The target is a MerR family transcriptional regulator from Pseudomonas aeruginosa, possibly a single domain of it. Its site is largely helical, with leucines and aromatic side chains bordered by charged ones.

Target sequence: MKIGELAKLTGLATSRIRFYEASGLIRSQRKANGYRDYAADTVWILELVTGARGAGFSLEEIARLLPSGDGAWQHGELLEGLRRKVAEIEALQRRLEQNKAQLLVAIER

Starting design, an 87-residue minibinder: SDEEIAAKTALYGLLIRKQNRIARRLLRVLREDPSMKRDARNVFLVLRRYTRQMIRDARAAGNREGYRALMRHLRRLNRIIREIDAM

Predicted structure:
């Protein structure tokens, strides 16, 4: 699909899509007519990328979870990366609660 | 381990919710622009392919809860694809 169609299906501005392409998070193939063509998988990848950004993934972390080669990305590797990130967030939540509890004790002294 | 199964089940729920967000957007786009039918259908086929892979993984791991949730979602995707084909 062309970038205009991808923008409609993802709800993203074309400038944002070009940013993700330039960052290596998605890719396109050049058609014989000079236009860039995006695979249908790109819609799912962009949903995961935008969701991962909202969950606190860096662009580098997301890039390591996505394919960089011939456009095939491994489903299991992406899922495992997301699972690891959820666990990191949960650990951070536990540490923040511990820090809060320690501060409350210090205040009461 | 039970901890790993529970974490994977939660991940499947997250991925199902993300696919449902895409599904709602695609169906809205189709109502407004029926010429997008082919592209939208191809996206639903991709979502189905990933869902089928997750189902195989959940079955192999003995993850009954994840398997059932993914099977319900697969049936939903199949209904949507049939609706698109009838448009």
């Amino acid at each position: 699909m062309k970038i205009g169609e991808l923008a409609k299906l993802t709800g993203l501005a074309t400038s944002r899509i070009r940013f993700y392409e330039a960052s290596g998070l998605i890719r396109s193939q050049r058609k014989a007519n000079g236009y860039r063509d995006y695979a249908a998988d790109t819609v799912w990848i962009l949903e995961l990328v935008t969701g991962a950004r909202g969950a606190g993934f860096s662009l580098e972390e997301i890039a390591r979870l996505l394919p960089s080669g011939d456009g095939a990305w491994q489903h299991g590797e992406l899922l495992e990366g997301l699972r690891r990130k959820v666990a990191e967030i949960e650990a951070l939540q536990r540490r923040l609660e511990q820090n809060k509890a320690q501060l409350l004790v210090a205040i009461e002294r | 381990s039970d901890e790993e199964i529970a974490a994977k089940t939660a991940l499947y729920g997250l991925l199902i919710r993300k696919q449902n967000r895409i599904a709602r957007r695609l169906l809205r786009v189709l109502r407004e622009d029926p010429s997008m039918k082919r592209d939208a259908r191809n996206v639903f086929l991709v979502l189905r392919r990933y869902t089928r892979q997750m189902i195989r993984d959940a079955r192999a791991a003995g993850n009954r809860e994840g398997y059932r949730a993914l099977m319900r979602h697969l049936r939903r995707l199949n209904r949507i694809i049939r609706e698109i084909d009838a448009m």

All structures and binding outcomes here are computer predictions, with nothing measured. Each step makes one replacement in the incumbent, the best design so far. Residues belong to the binder unless marked as the target's.

## Step 1: Leu47→Lys

Leu47, in helix 2, rests against target Trp44. What does Leu47→Lys do to affinity? It reduces predicted affinity, and no reliable pose emerges. A charged side chain probably suits this ring less well than a nonpolar one.

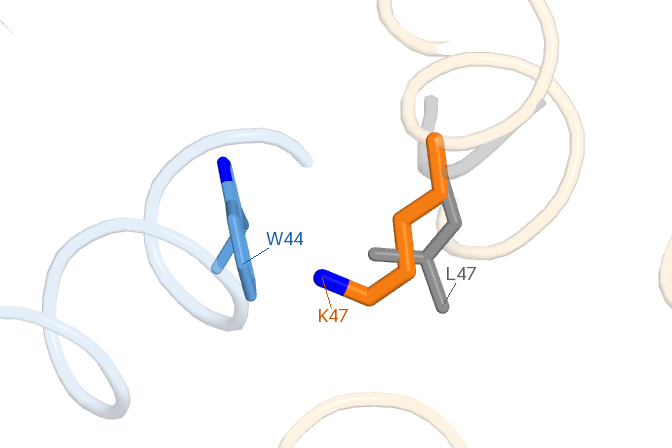
Leu47→Lys overlaid on the earlier pose by target Trp44, with the old side chain gray, the new orange and target residues blue. Dashes in these pictures mark polar contacts in a single prediction; some don't hold up in repeat predictions, and the text doesn't count them.

## Step 2: Leu26→Ile

Leu26, in helix 1, touches target Leu9. Is it true that the Leu26→Ile variant and the incumbent bind about equally? False; the variant is predicted to bind worse. Its placement is uncertain. Both side chains are nonpolar and equally large, so shape may matter here.

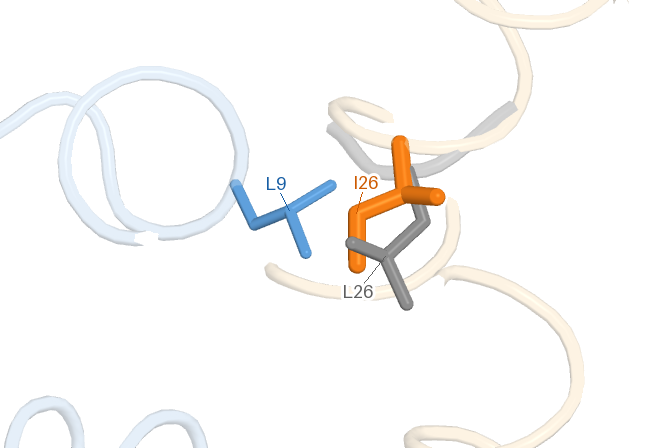
Leu26→Ile overlaid on the earlier pose by target Leu9.

## Step 3: Lys18→Trp

Lys18, in helix 1, lies against target Trp44 and Glu47. Would Lys18→Trp tighten or loosen the grip? It loosens the modelled grip, leaving no convincing pose. A rigid ring may fit poorly where a flexible, positive chain lies beside an acid.

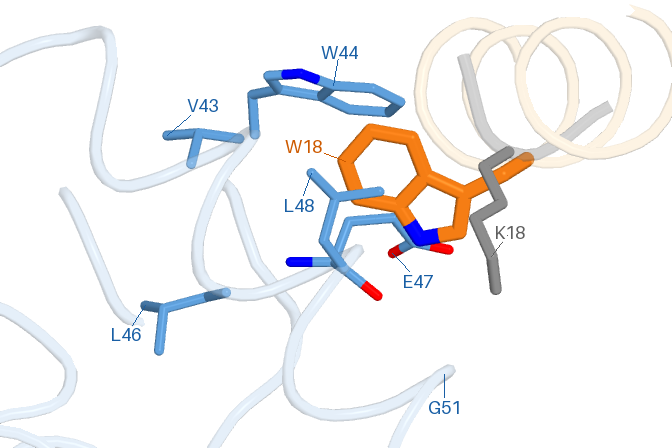
Lys18→Trp overlaid on the earlier pose near target Trp44, Glu47 and Leu48.

## Step 4: Asp39→Asn

Asp39, in helix 2, sits close to target Glu5, also negative. Is the Asp39→Asn variant a stronger binder than the incumbent? Yes, it is predicted to be far stronger, and becomes the incumbent. Asn39 hydrogen-bonds to target Glu5. The amide likely removes repulsion and supplies a hydrogen-bond donor while keeping nearly the same shape.

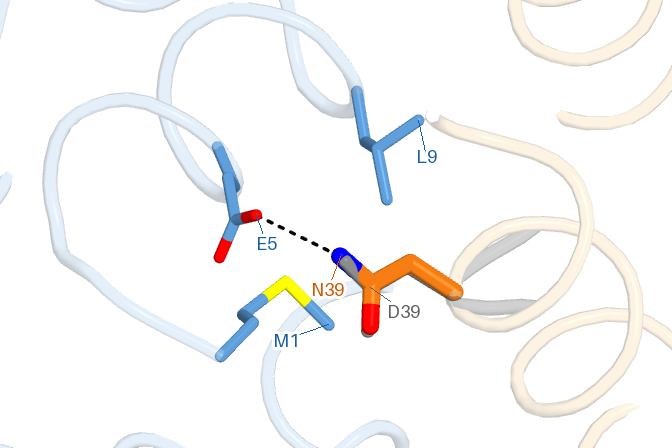
Asp39→Asn with target Met1, Glu5 and Leu9.

## Step 5: Arg49→Met

Arg49, in helix 2, forms a salt bridge with target Asp41. Is binding diminished in the Arg49→Met variant? Yes, computed binding is greatly diminished. The binder adopts a different pose, with Met49 against target Leu48. Exchanging charge for a nonpolar surface may encourage this poorer arrangement.

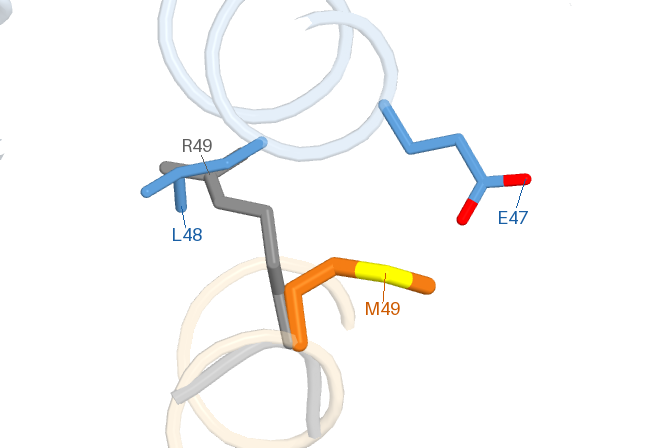
Arg49→Met near target Glu47 and Leu48, with the old binder overlaid on the new pose.

## Step 6: Gln19→Val

Gln19, in helix 1, leans on target Trp44. Is it true that Gln19→Val would impair recognition? True; predicted recognition suffers badly, and no dependable pose remains. Valine may be too short to reach the ring, and its branching is less suited to a helix.

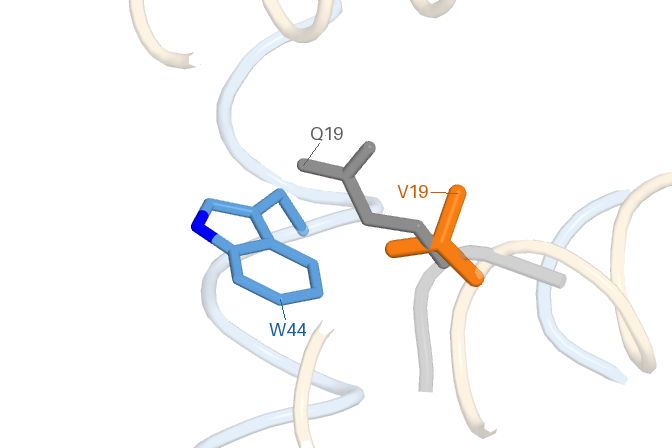
Gln19→Val overlaid on the earlier pose by target Trp44.

## Step 7: Arg25→Lys

Arg25, in helix 1, lies along target Leu9, Thr10 and Gly11. What does Arg25→Lys do to affinity? It sharply reduces expected affinity. Lys25 holds no lasting contact, the binder shifts, and Arg49 and Tyr50 lose their bonds to target Asp41. Charge alone seems insufficient without arginine's broad, flat tip.

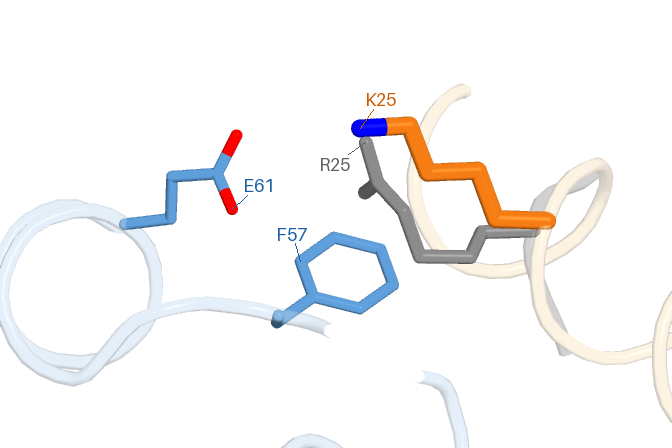
Arg25→Lys near target Phe57 and Glu61, with the old binder overlaid on the new pose.

## Step 8: Leu26→Trp

Leu26→Trp enlarges the helix 1 side chain that meets target Leu9. Do variant and incumbent bind about equally? No; the variant is predicted to bind far worse. Trp26 still touches target Leu9, but the binder moves, and Lys18 and Gln19 leave target Trp44. The added bulk probably displaces the helix.

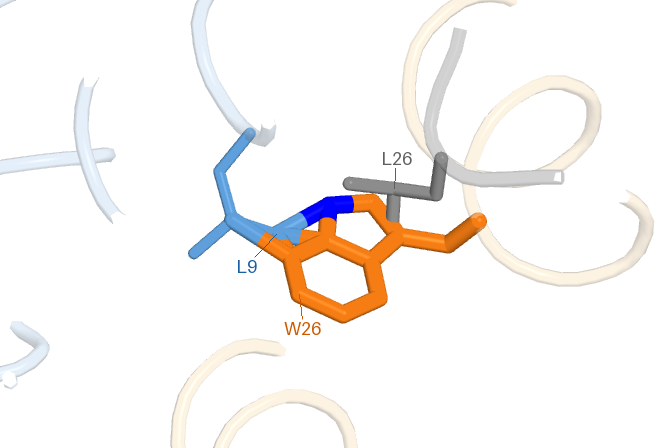
Leu26→Trp with target Leu9.

## Step 9: Tyr50→Gly

Tyr50, in helix 2, hydrogen-bonds to target Asp41 and presses against target Trp44. Would Tyr50→Gly tighten or loosen the grip? It greatly loosens the predicted grip, with no clear pose. Glycine offers neither ring nor hydroxyl, and may also destabilize the helix.

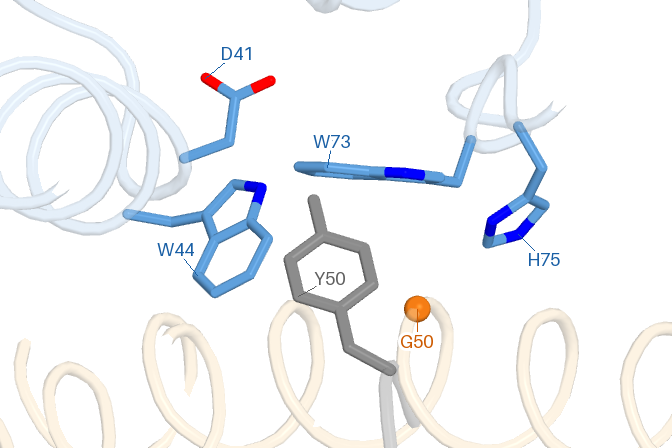
Tyr50→Gly with target Asp41, Trp44, Trp73 and His75.

## Step 10: Val46→Glu

Val46, in helix 2, nestles against target Ala40 and Asp41. Is the Val46→Glu variant a stronger binder than the incumbent? No, it is modelled as far weaker and cannot be placed reliably. Glutamate likely crowds this spot and repels target Asp41.

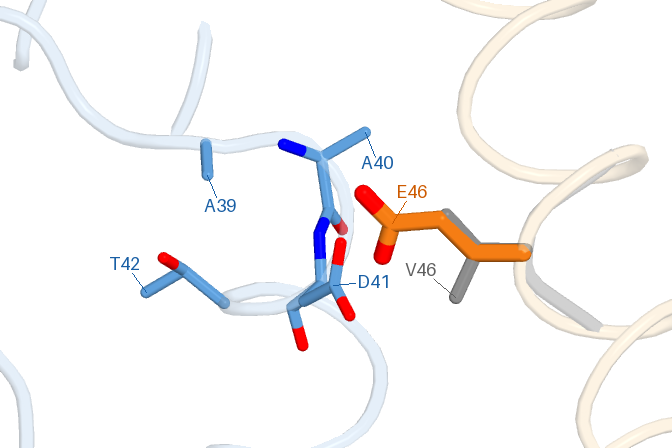
Val46→Glu overlaid on the earlier pose near target Ala40 and Asp41.

## Step 11: Asn39→Leu

Asn39, in helix 2, hydrogen-bonds to target Glu5. Is binding diminished in the Asn39→Leu variant? Yes, predicted binding falls steeply, and the pose is unresolved. Leucine's side chain cannot hydrogen-bond, which suggests that this position needs a polar partner for the acid, beyond mere neutrality.

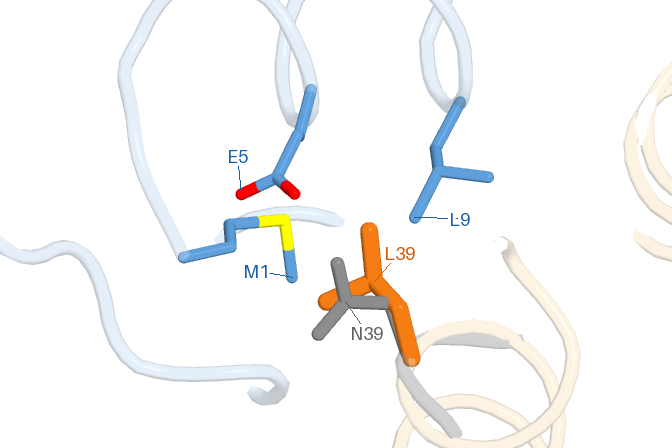
Asn39→Leu overlaid on the earlier pose near target Met1, Glu5 and Leu9.

## Step 12: Asp57→Glu

Asp57, in helix 2, makes no consistent contact with the target. Is it true that Asp57→Glu would impair recognition? Not true; predicted recognition improves, and this variant becomes the incumbent.

Glu57 rests against target His75 and hydrogen-bonds to it, probably because the extra methylene provides the reach. Lys8 and Leu11 also meet that histidine, and Arg25 gains a salt bridge to target Glu47. In exchange, Leu11 leaves target Leu79, and Arg49 and Tyr50 lose their bonds to target Asp41.

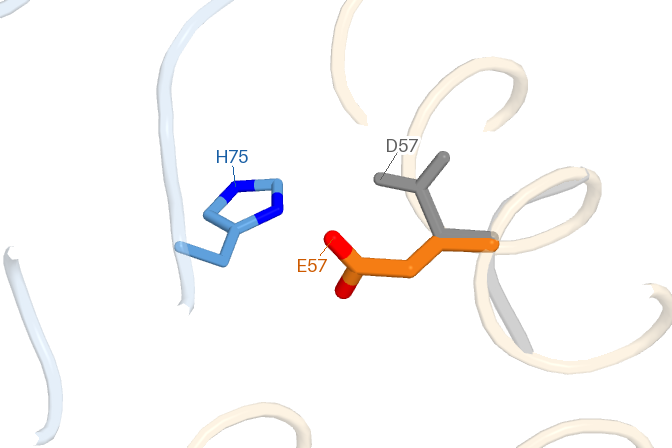
Asp57→Glu by target His75, with the old binder overlaid on the new pose.

## Step 13: Ala40→Val

The binder's Ala40, in helix 2, only grazes target Leu9. What does Ala40→Val do to affinity? It greatly reduces computed affinity, leaving no trustworthy pose. So slight a contact explains little, though valine might disturb the binder's own packing.

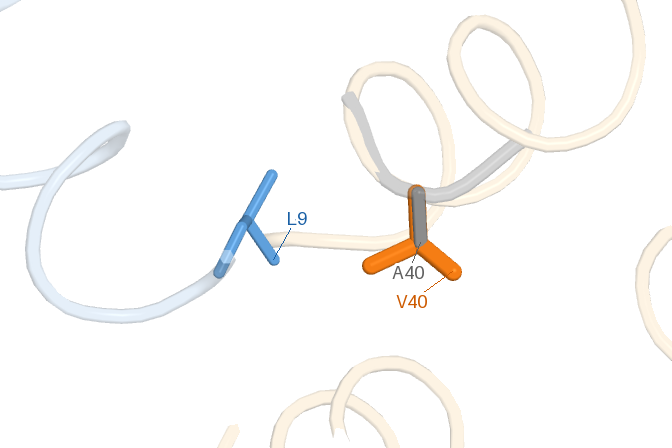
Ala40→Val overlaid on the earlier pose by target Leu9.

## Step 14: Leu26→Tyr

Leu26→Tyr puts a phenol ring where helix 1 touches target Leu9. Is it true that variant and incumbent bind about equally? False; modelled binding is far worse. Tyr26 reaches target Leu9 and Val43, and Lys18 bonds to target Glu47. However, Glu4, Ala7 and Lys8 lose contact with target Arg83, Leu79 and His75, respectively. As with tryptophan, accommodating a ring seems to cost contacts elsewhere along the helix.

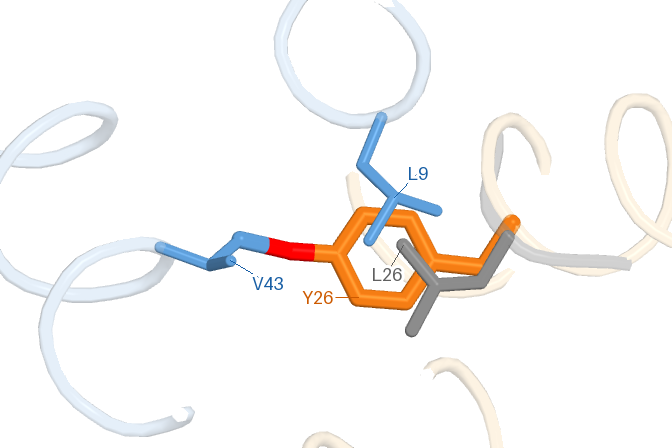
Leu26→Tyr with target Leu9 and Val43.

## Step 15: Leu14→Met

Leu14, in helix 1, just brushes target Leu82. Would Leu14→Met tighten or loosen the grip? The predicted grip is much looser. Met14 finds no stable partner, and the binder slides, parting Ala7, Lys8 and Tyr50 from target Leu79, His75 and Trp73, respectively. The local contacts do not explain this movement.

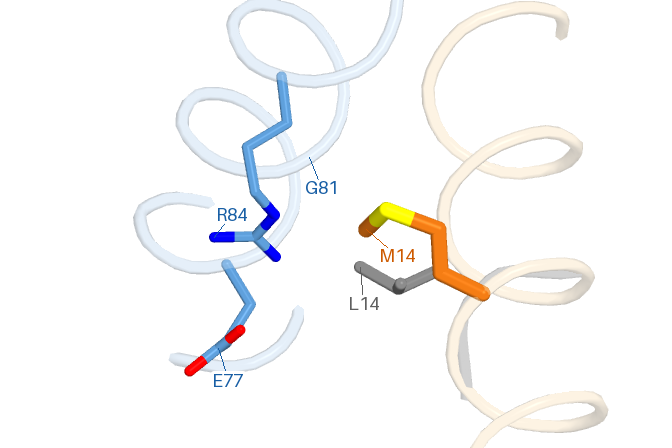
Leu14→Met near target Glu77, Gly81 and Arg84, with the old binder overlaid on the new pose.

## Step 16: Ala7→Asp

Ala7, in helix 1, sits against target Leu79. Is the Ala7→Asp variant a stronger binder than the incumbent? No, it is expected to be far weaker, and has no settled pose. Pressing a carboxylate against leucine probably strips away its water without offering a polar partner.

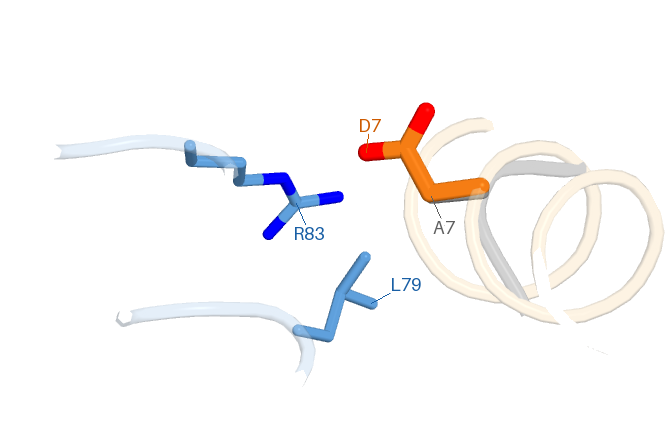
Ala7→Asp overlaid on the earlier pose near target Leu79 and Arg83.

## Step 17: Lys18→Glu

Lys18, in helix 1, lies across target Trp44. Is binding diminished in the Lys18→Glu variant? Yes, predicted binding is severely diminished, and the placement is doubtful. Nearby target Glu47 may repel the new acid. Together with the tryptophan result, this suggests a preference for a flexible, positive chain.

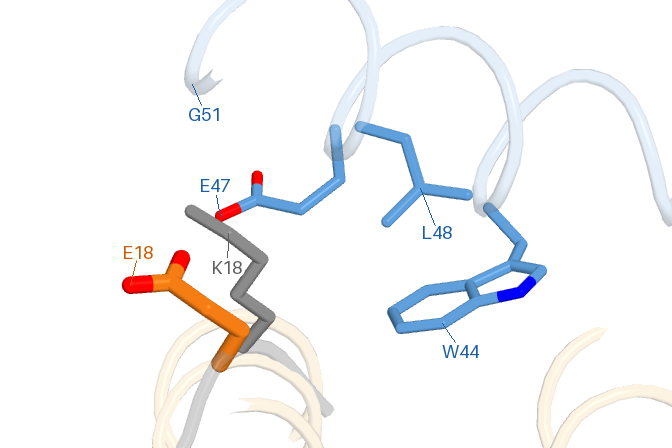
Lys18→Glu overlaid on the earlier pose near target Trp44 and Glu47.

## Step 18: Leu47→Tyr

Leu47, in helix 2, contacts target Trp44. Is it true that Leu47→Tyr would impair recognition? True; computed recognition is much poorer. Tyr47 keeps that contact and both touches and hydrogen-bonds to target Glu47, but the binder shifts, and Glu4, Ala7 and Lys8 lose contacts. With lysine also faring worse, a compact nonpolar side chain seems preferred.

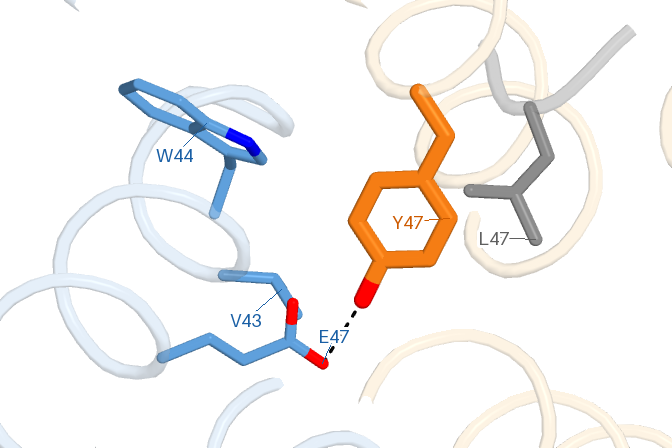
Leu47→Tyr with target Val43, Trp44 and Glu47.

## Step 19: Asn39→Asp

Asn39, in helix 2, still hydrogen-bonds to target Glu5. What does Asn39→Asp do to affinity with Glu57 present? It sharply reduces predicted affinity, and no credible pose is found. Restoring the acid likely restores repulsion, which Glu57 does not appear to offset.

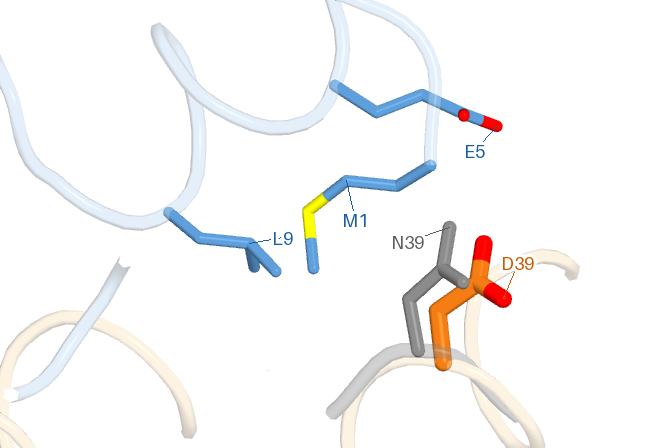
Asn39→Asp overlaid on the earlier pose near target Met1, Glu5 and Leu9.

## What the target wants

The best design carries Asp39→Asn and Asp57→Glu. It has a confidently modelled interface and is predicted to bind far better than the start.

Final sequence: SDEEIAAKTALYGLLIRKQNRIARRLLRVLREDPSMKRNARNVFLVLRRYTRQMIREARAAGNREGYRALMRHLRRLNRIIREIDAM

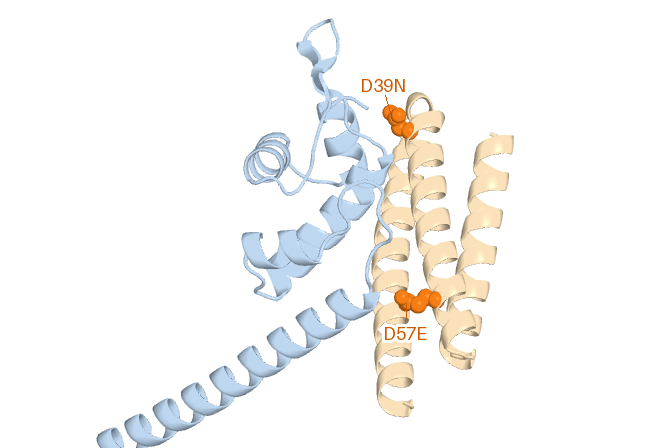
The final complex, with the target pale blue, the binder pale orange, and the Asn39 and Glu57 side chains as orange spheres.

The predictions favor enclosing target Trp44 with Leu15, Lys18, Gln19, Ile22, Leu47 and Tyr50. Among the side chains tried, they prefer a flexible cation at 18, a long amide at 19, leucine at 47 and an aromatic ring at 50. Beside target Leu9, they favor arginine at 25 and leucine at 26, even over close relatives.

Around this core, they favor a neutral hydrogen-bond donor at 39 for target Glu5, an acid at 57 long enough to reach target His75, and small nonpolar residues at 7 and 46. Arginine is preferred to methionine at 49, although its salt bridge is absent from the final design.

The predictions disfavor acids at 7, 18, 39 and 46, and bulky rings at 18, 26 and 47. They also counsel care with Leu14 and Ala40, where modest replacements prove costly despite little contact with the target.